Design review of a minibinder against a Shewanella globin domain-containing protein

The target was a globin domain-containing protein from Shewanella, with this sequence: MDSIRFTMSNNIDFSEIFNDSYDFVLRNEELFFSTFYEIFVSSSPQVKAAFKHTNMAKQNEMVRESFGFIICFFVTKIADEQLVKLAIDHKDKFHVDSELYAVFVNSVLAALEKIYPKYNNECAVAWRITMAPGIEFMKHIYDVE

The starting minibinder had this sequence: MSLLKRLAEAFKSKDPKEREKATKELLELARKGELSDAEVDFVVAEKSKEEAEEFYNKVFLGQ

Folding the sequences together gives this model.
Amino acid sequence: MDSIRFTMSNNIDFSEIFNDSYDFVLRNEELFFSTFYEIFVSSSPQVKAAFKHTNMAKQNEMVRESFGFIICFFVTKIADEQLVKLAIDHKDKFHVDSELYAVFVNSVLAALEKIYPKYNNECAVAWRITMAPGIEFMKHIYDVE
Amino acid sequence: MSLLKRLAEAFKSKDPKEREKATKELLELARKGELSDAEVDFVVAEKSKEEAEEFYNKVFLGQ
């Protein structure tokens, strides 16, 4: 039986905390993204301005794709052909100011805090660990440009 | 601040056991309310910046 799960002496681990909360997000996808979107767009004039020239359907698509990329990057950050294709597609679609990614992360956590009954400080840390590689990659490709 | 530096170094370790131990420590400190968001970001950002640069070089510079 192969498992990447880590067993802690107090029965708390990163994988369990993140997987339980991520499973909740997937089962409540529409509620999560509507909550996230409202928080994200209202959190910064710069975010609001970045979205003013796109319609609602495209905005929702961009948000869902950014979220999916960031999580997928964590799982597959060992470079392979799938990750290369995703990175190229996301570079062409994403031109958000690098500082707005901090607002993005905080909005994910704020949405979780509103809707996830088991949200706590450990959940917040687990999500920051998970999102950090993809966020830093997006910042990197923006700044190198 | 030796604690944050130690955690950041352990979080960047190439030894998976060291990384798991650092993750446990981060989660324990979070449960106790002893970490700010900025402190967490500092610890996770150092490894994540290295990974981002490594991936970029591999994908876009052929290294």

All structures and binding effects described here are model predictions, and experiments might show something different.

The first variant, D41H, was a far poorer predicted binder than the starting design. D41, on the binder's third helix, had formed a salt bridge with the target's R128. With histidine in its place, the complex could not be modelled with confidence. Histidine is bulkier than aspartate and has no negative charge to offer an arginine, so the loss of this pairing was a plausible cause.

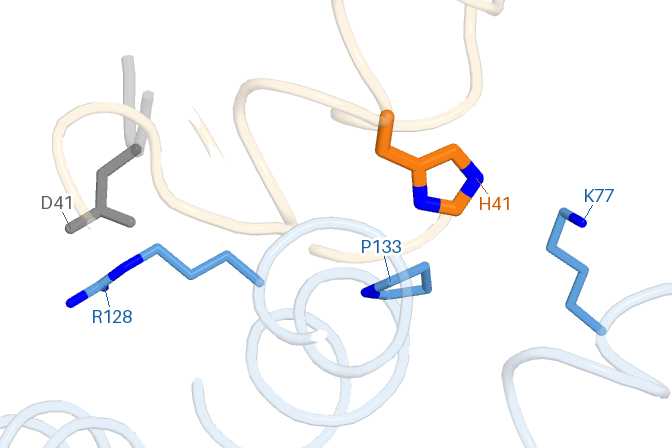
D41H laid onto the earlier design's pose, with the old side chain in gray, the new one in orange and target residues K77, R128 and P133 in blue. In every panel, a dashed line is a polar contact in that particular model; the text counts only contacts that most of the models share.

E20K, on the binder's second helix, lowered predicted affinity. Neither the glutamate nor the lysine made a consistent contact with the target, so the contacts did not explain the decline. Reversing a charge can affect helix stability or longer-range electrostatics, but neither effect was established here.

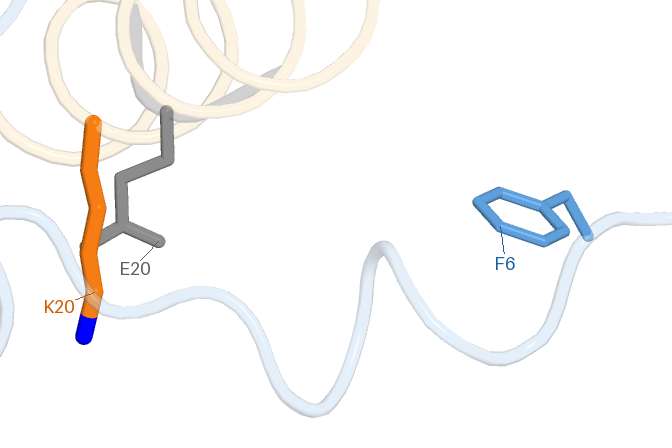
E20K, shown with target residue F6.

The combination E20D/L27V/E51Y underperformed the starting design in silico. The binder's L27 had reached from the second helix across the target's D13, F14, I17, E122 and V125, whereas the shorter valine touched only E122. The other mutations added contacts. D20 lay against the target's N10 and formed backbone hydrogen bonds with N11, while Y51 rested on the target's F73 and P133, and the binder's F60 also picked up the target's A87. The lost leucine packing may have outweighed these gains, although the mutations were not separated.

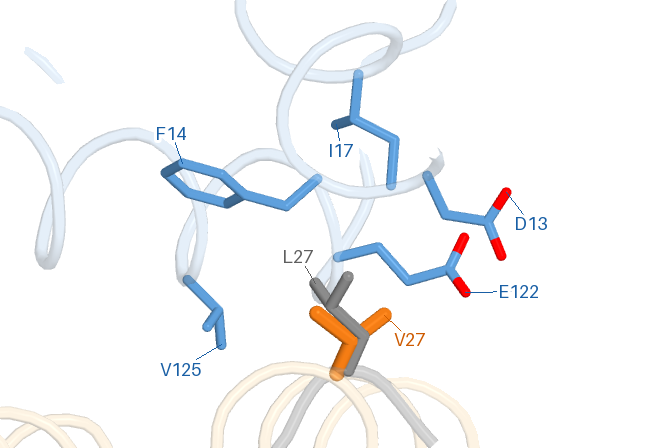
L27V, shown with target residues D13, F14, I17, E122 and V125.

E51K gave a better predicted binder and became the working design. The glutamate, on the binder's third helix, had only grazed the target's K77 and P133. The lysine lay along the target's F73 and P133 and hydrogen-bonded to the backbone of F73 and F74, and the binder's S48 gained contact with P133 as well. Lysine's hydrocarbon stem can pack against rings, and its amino group can donate hydrogen bonds to backbone carbonyls, which a charged glutamate cannot. The gain probably came from turning a marginal position into one that engaged this patch.

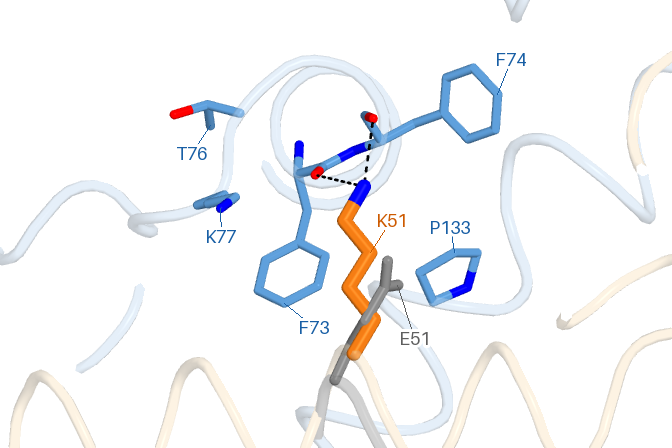
E51K, shown with target residues F73, F74, T76, K77 and P133.

A22V was predicted to be strongly deleterious. The binder's A22, on the second helix, had no regular contact with the target, yet the valine variant had no reliable binding pose. Interface contacts therefore offered no explanation. Valine branches close to the backbone and suits helices less well than alanine, so it may have disturbed the binder's own fold.

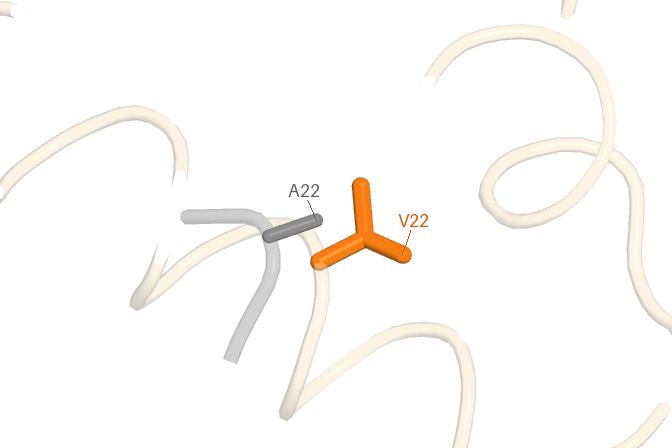
A22V, with no target residue close enough to be drawn.

Predicted affinity was much lower with F55L. The binder's F55, on the third helix, had sat in a hydrophobic patch formed by the target's F73, I78, V84 and F137. Leucine kept the rest of these contacts but did not reach I78. Nearby, the binder's K51 lost its packing and hydrogen bond with F73, and S48 lost contact with P133. New contacts from the binder's V44 to the target's A132, and from A52 to the target's H140, did not compensate. The broad phenyl ring seemed both to fill the patch and to keep its neighbors seated.

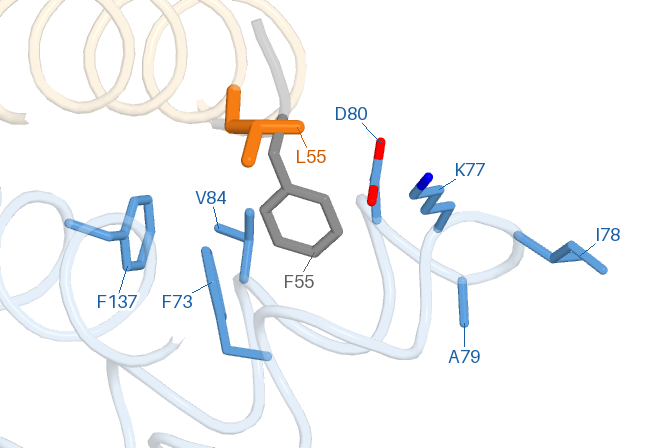
F55L, shown with target residues including F73, I78, V84 and F137.

K51Y was predicted to be about neutral, and the working design kept its lysine. Tyrosine gave up the hydrogen bonds to the backbone of the target's F73 and F74 but made one to the backbone of T76, and it packed against F73 and I78 in place of F73 and P133. The binder's E20 also came into contact with the target's N10. This suggested that position 51 did not require a positive charge, and that a long side chain able to touch F73 and bond to the nearby backbone was enough.

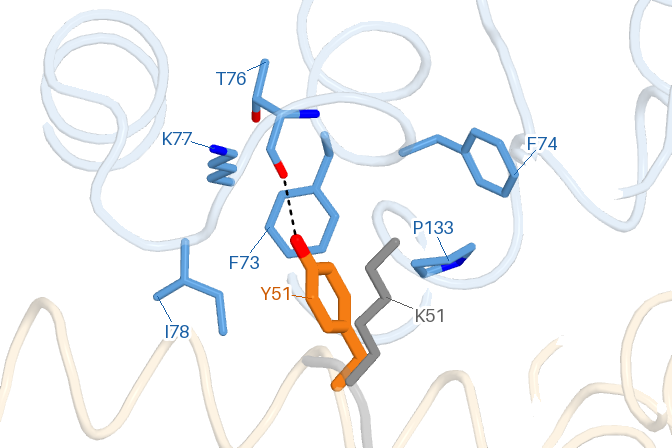
K51Y, shown with target residues including F73, F74, T76, I78 and P133.

K24E/A30G/S48M fell far below the working design in silico. The binder's K24 had only brushed the target's N11, but A30 had made a backbone hydrogen bond to the target's N121 and nestled against N121, E122 and V125. The binder's S48 had lain against the target's A132, P133 and E136. The variant could not be placed reliably on the target. Glycine removes a packing methyl group and tends to loosen a helix, and methionine may have been too large for the space at position 48, but no single mutation could be blamed.

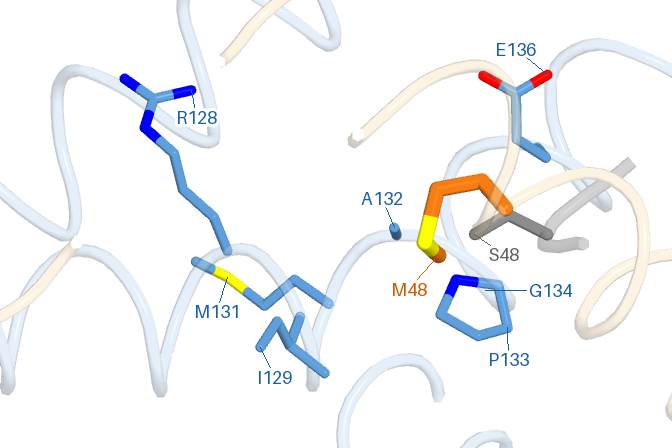
S48M laid onto the earlier design's pose, with target residues including A132, P133 and E136.

F55M was a much poorer predicted binder. Methionine still touched the target's F73, I78 and F137, and it reached A79 while losing V84. As with leucine, the binder's K51 came away from F73 and S48 from P133, although E20 gained contact with the target's N10. Since both aliphatic replacements fared badly, hydrophobicity alone appeared insufficient, and the flat, rigid shape of phenylalanine probably mattered.

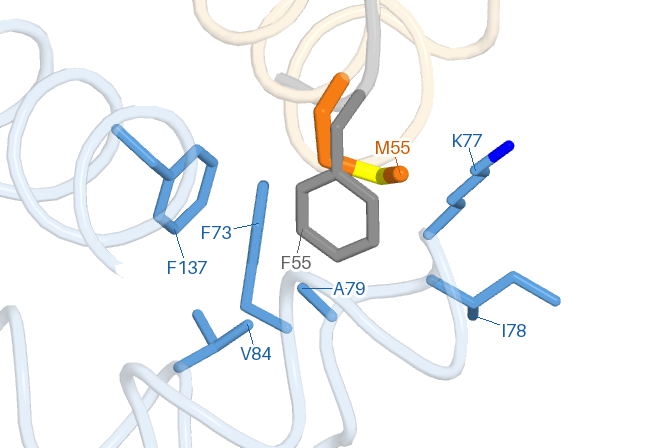
F55M, shown with target residues including F73, I78, A79, V84 and F137.

With R31Y/V44A/Y56W, predicted affinity dropped sharply. In the working design, the binder's R31 had formed a salt bridge with the target's E122, V44 had lightly touched the target's I129 and A132, and Y56 had covered the target's F137, H140, I141 and V144. No dependable pose emerged for the variant. Tyrosine could not replace the charge pair, tryptophan may have overfilled the site of Y56, and alanine may have left a gap. Any of these could have contributed.

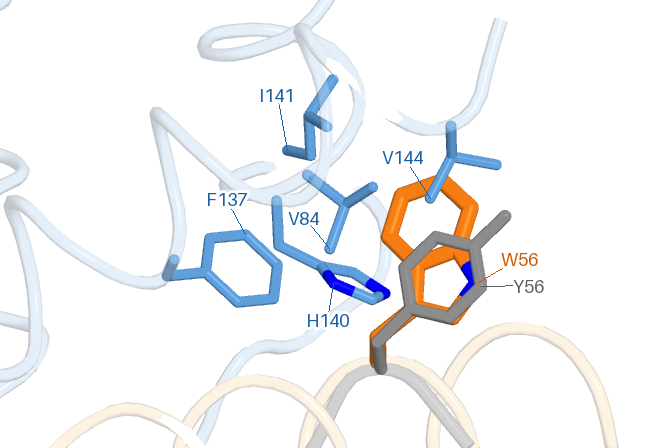
Y56W, shown with target residues V84, F137, H140, I141 and V144.

D41N/K51Y/K58A greatly underperformed the working design in silico, and its placement on the target was uncertain. K51Y alone had been about neutral, which pointed toward the other mutations or their combination. The binder's K58 had no persistent target contact at this stage, whereas D41 held the salt bridge with the target's R128. Asparagine keeps roughly the shape of aspartate without its charge, so the result was consistent with D41H and a need for an acid here, though D41N was not tested alone.

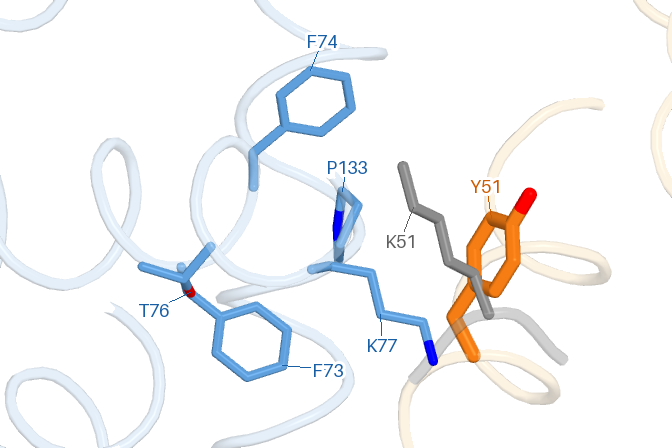
K51Y within the triple variant, shown with target residues F73, F74, T76, K77 and P133.

E25K/D37G/S48A outperformed the working design in silico and replaced it, with E51K retained. Position 25 of the binder stayed clear of the target with either side chain. Glycine at position 37 gave up a salt bridge with the target's R128 and only skimmed that residue, showing that this bridge, unlike that of D41 so far, could be spared in this combination. The binder's A48 touched the same target residues as the serine had: A132, P133 and E136. Alanine favors helices and may have suited this snug, partly nonpolar spot, but the contacts did not account for the improvement, and the credit belonged to the mutations as a group.

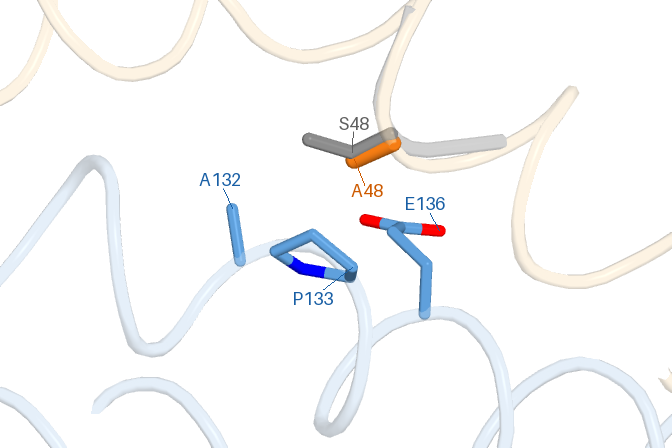
S48A, shown with target residues A132, P133 and E136.

V59E was predicted to be deleterious relative to the new working design. The binder's V59, near the end of the third helix, had rested on the target's V84. Glutamate lost that contact and put a negative charge close to the target's E81. The binder's K51 also lost its packing on F73 and its hydrogen bonds to F73 and F74. Charge repulsion and lost nonpolar packing may together have unsettled this end of the helix.

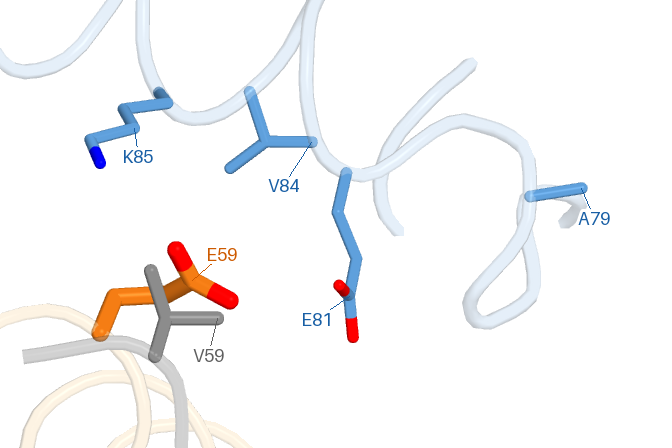
V59E, shown with target residues A79, E81, V84 and K85.

F11L/L26Y/F55H produced a far poorer predicted binder, with no well-defined pose. The binder's F11, on the first helix, had packed against the target's I129, and L26 had sat at the fringe of the target's V125 and I129. Histidine kept a ring at position 55, but a smaller and more polar one, likely a poor match for the target's F73, I78, V84 and F137. That fitted the earlier sensitivity of F55, although the other mutations could also have been responsible.

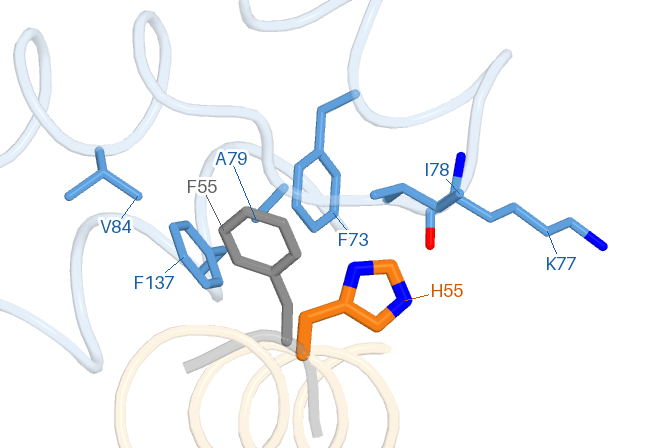
F55H, shown with target residues including F73, I78, V84 and F137.

Predicted affinity was far lower for F11M/E20K/L26Y, which could not be positioned with confidence. The binder's E20 by then lay against the target's N10 and N11, and E20K alone had been unfavorable in the starting design. Like the preceding variant, this one removed the ring of F11 and put a bulky tyrosine at position 26. Disturbed packing near the target's I129, or within the binder, was a possible shared cause, but neither position was changed alone.

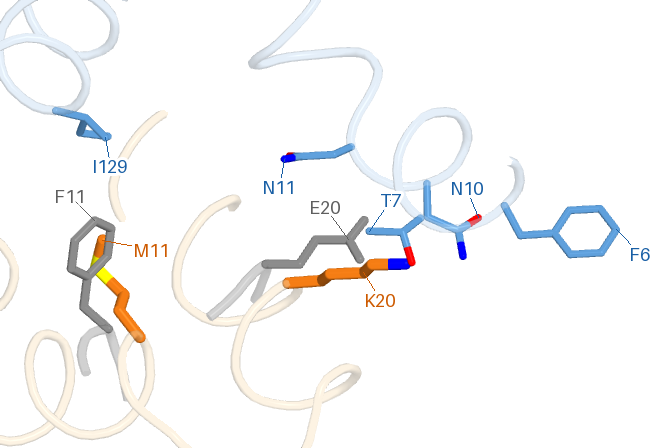
E20K and F11M laid onto the earlier design's pose, with target residues F6, T7, N10, N11 and I129.

L27H/A48N/F60L was predicted to be highly deleterious. The binder's H27 touched the target's F14 and hydrogen-bonded to E122, but it lost leucine's contacts with D13, I17 and V125. N48 kept the same neighbors as alanine. L60 stayed on the target's I88 and exchanged F137 for V84. The whole binder shifted, with L26 meeting the target's F14, F11 leaving the target's I129, and K51 leaving F73. As with L27V, reduced packing at position 27 accompanied a decline, and the new hydrogen bond did not rescue this combination.

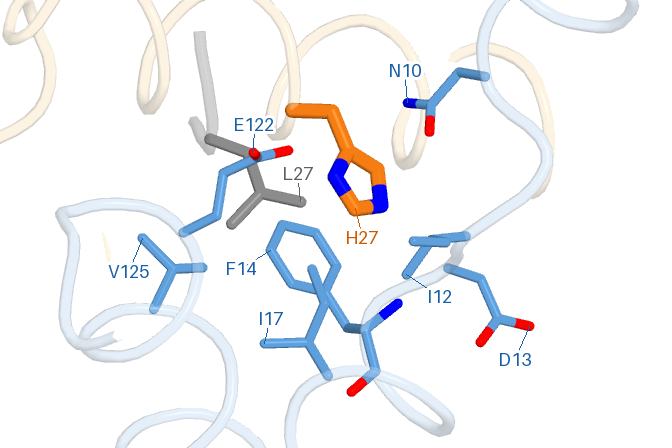
L27H, shown with target residues including D13, F14, I17, E122 and V125.

K24Y/L35R/A52E was much weaker than the working design in silico and yielded no trustworthy pose. The binder's K24 had made no lasting target contact, and L35, in a loop, had only just reached the target's V125. The binder's A52, however, had fitted against the target's E136 and F137. Glutamate there would add bulk and a like charge beside E136, making it a reasonable suspect, although arginine at position 35 might also have disrupted the binder's own packing.

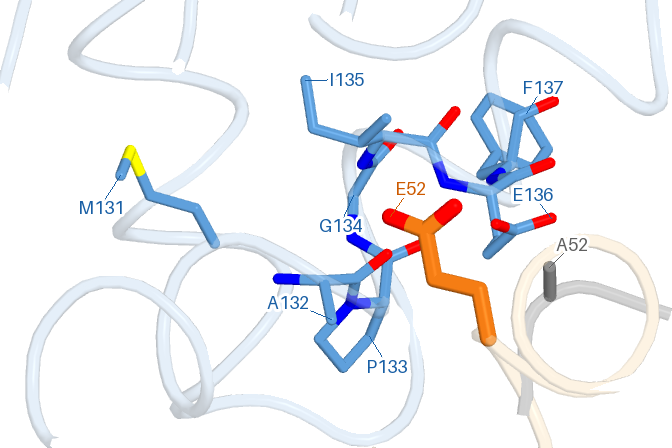
A52E laid onto the earlier design's pose, with target residues including A132, P133, E136 and F137.

The best design overall was the starting sequence with E25K/D37G/S48A/E51K. It was a far better predicted binder than the start, and its interface was modelled with confidence. Its sequence was: MSLLKRLAEAFKSKDPKEREKATKKLLELARKGELSGAEVDFVVAEKAKEKAEEFYNKVFLGQ

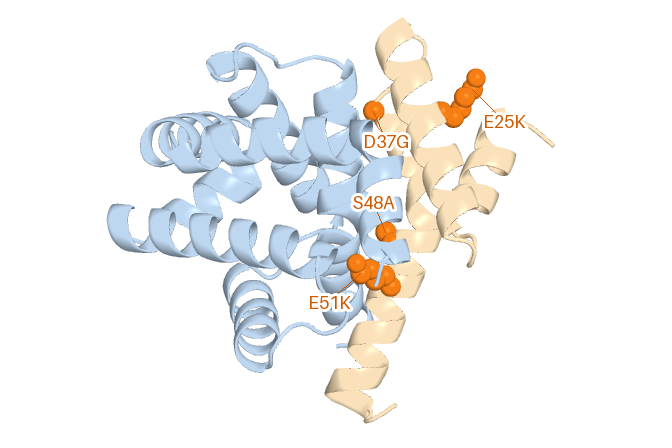
The whole final complex, with the target in pale blue, the binder in pale orange and the side chains that differ from the start as orange spheres.

For this target, the predictions favored a binder that covered two largely hydrophobic areas. On the binder's third helix, F55 filled the patch at the target's F73, I78, V84 and F137, supported by Y56 against F137, H140, I141 and V144, a nonpolar V59 against V84, and F60 against I88 and F137. On the second helix, L27 spanned the target's F14, I17 and V125, with T23 and A30 alongside, while F11 from the first helix covered the target's I129. Among polar contacts, the predictions favored an acid at binder position 41 for the target's R128, and lysine or tyrosine at position 51 to engage the target's F73 and the nearby backbone. The binder's R31 paired with the target's E122, and small side chains at binder positions 30, 48 and 52 sat close against the target's helices.

The clearest predicted liabilities were leucine or methionine in place of F55, histidine in place of D41, an acid at position 59 near the target's E81, and, despite their lack of steady target contacts when tested alone, A22V and E20K. Shortening L27 or making it polar, replacing F11, and enlarging positions 26, 48 or 52 also looked unfavorable, but that evidence came only from combined mutations and remained tentative.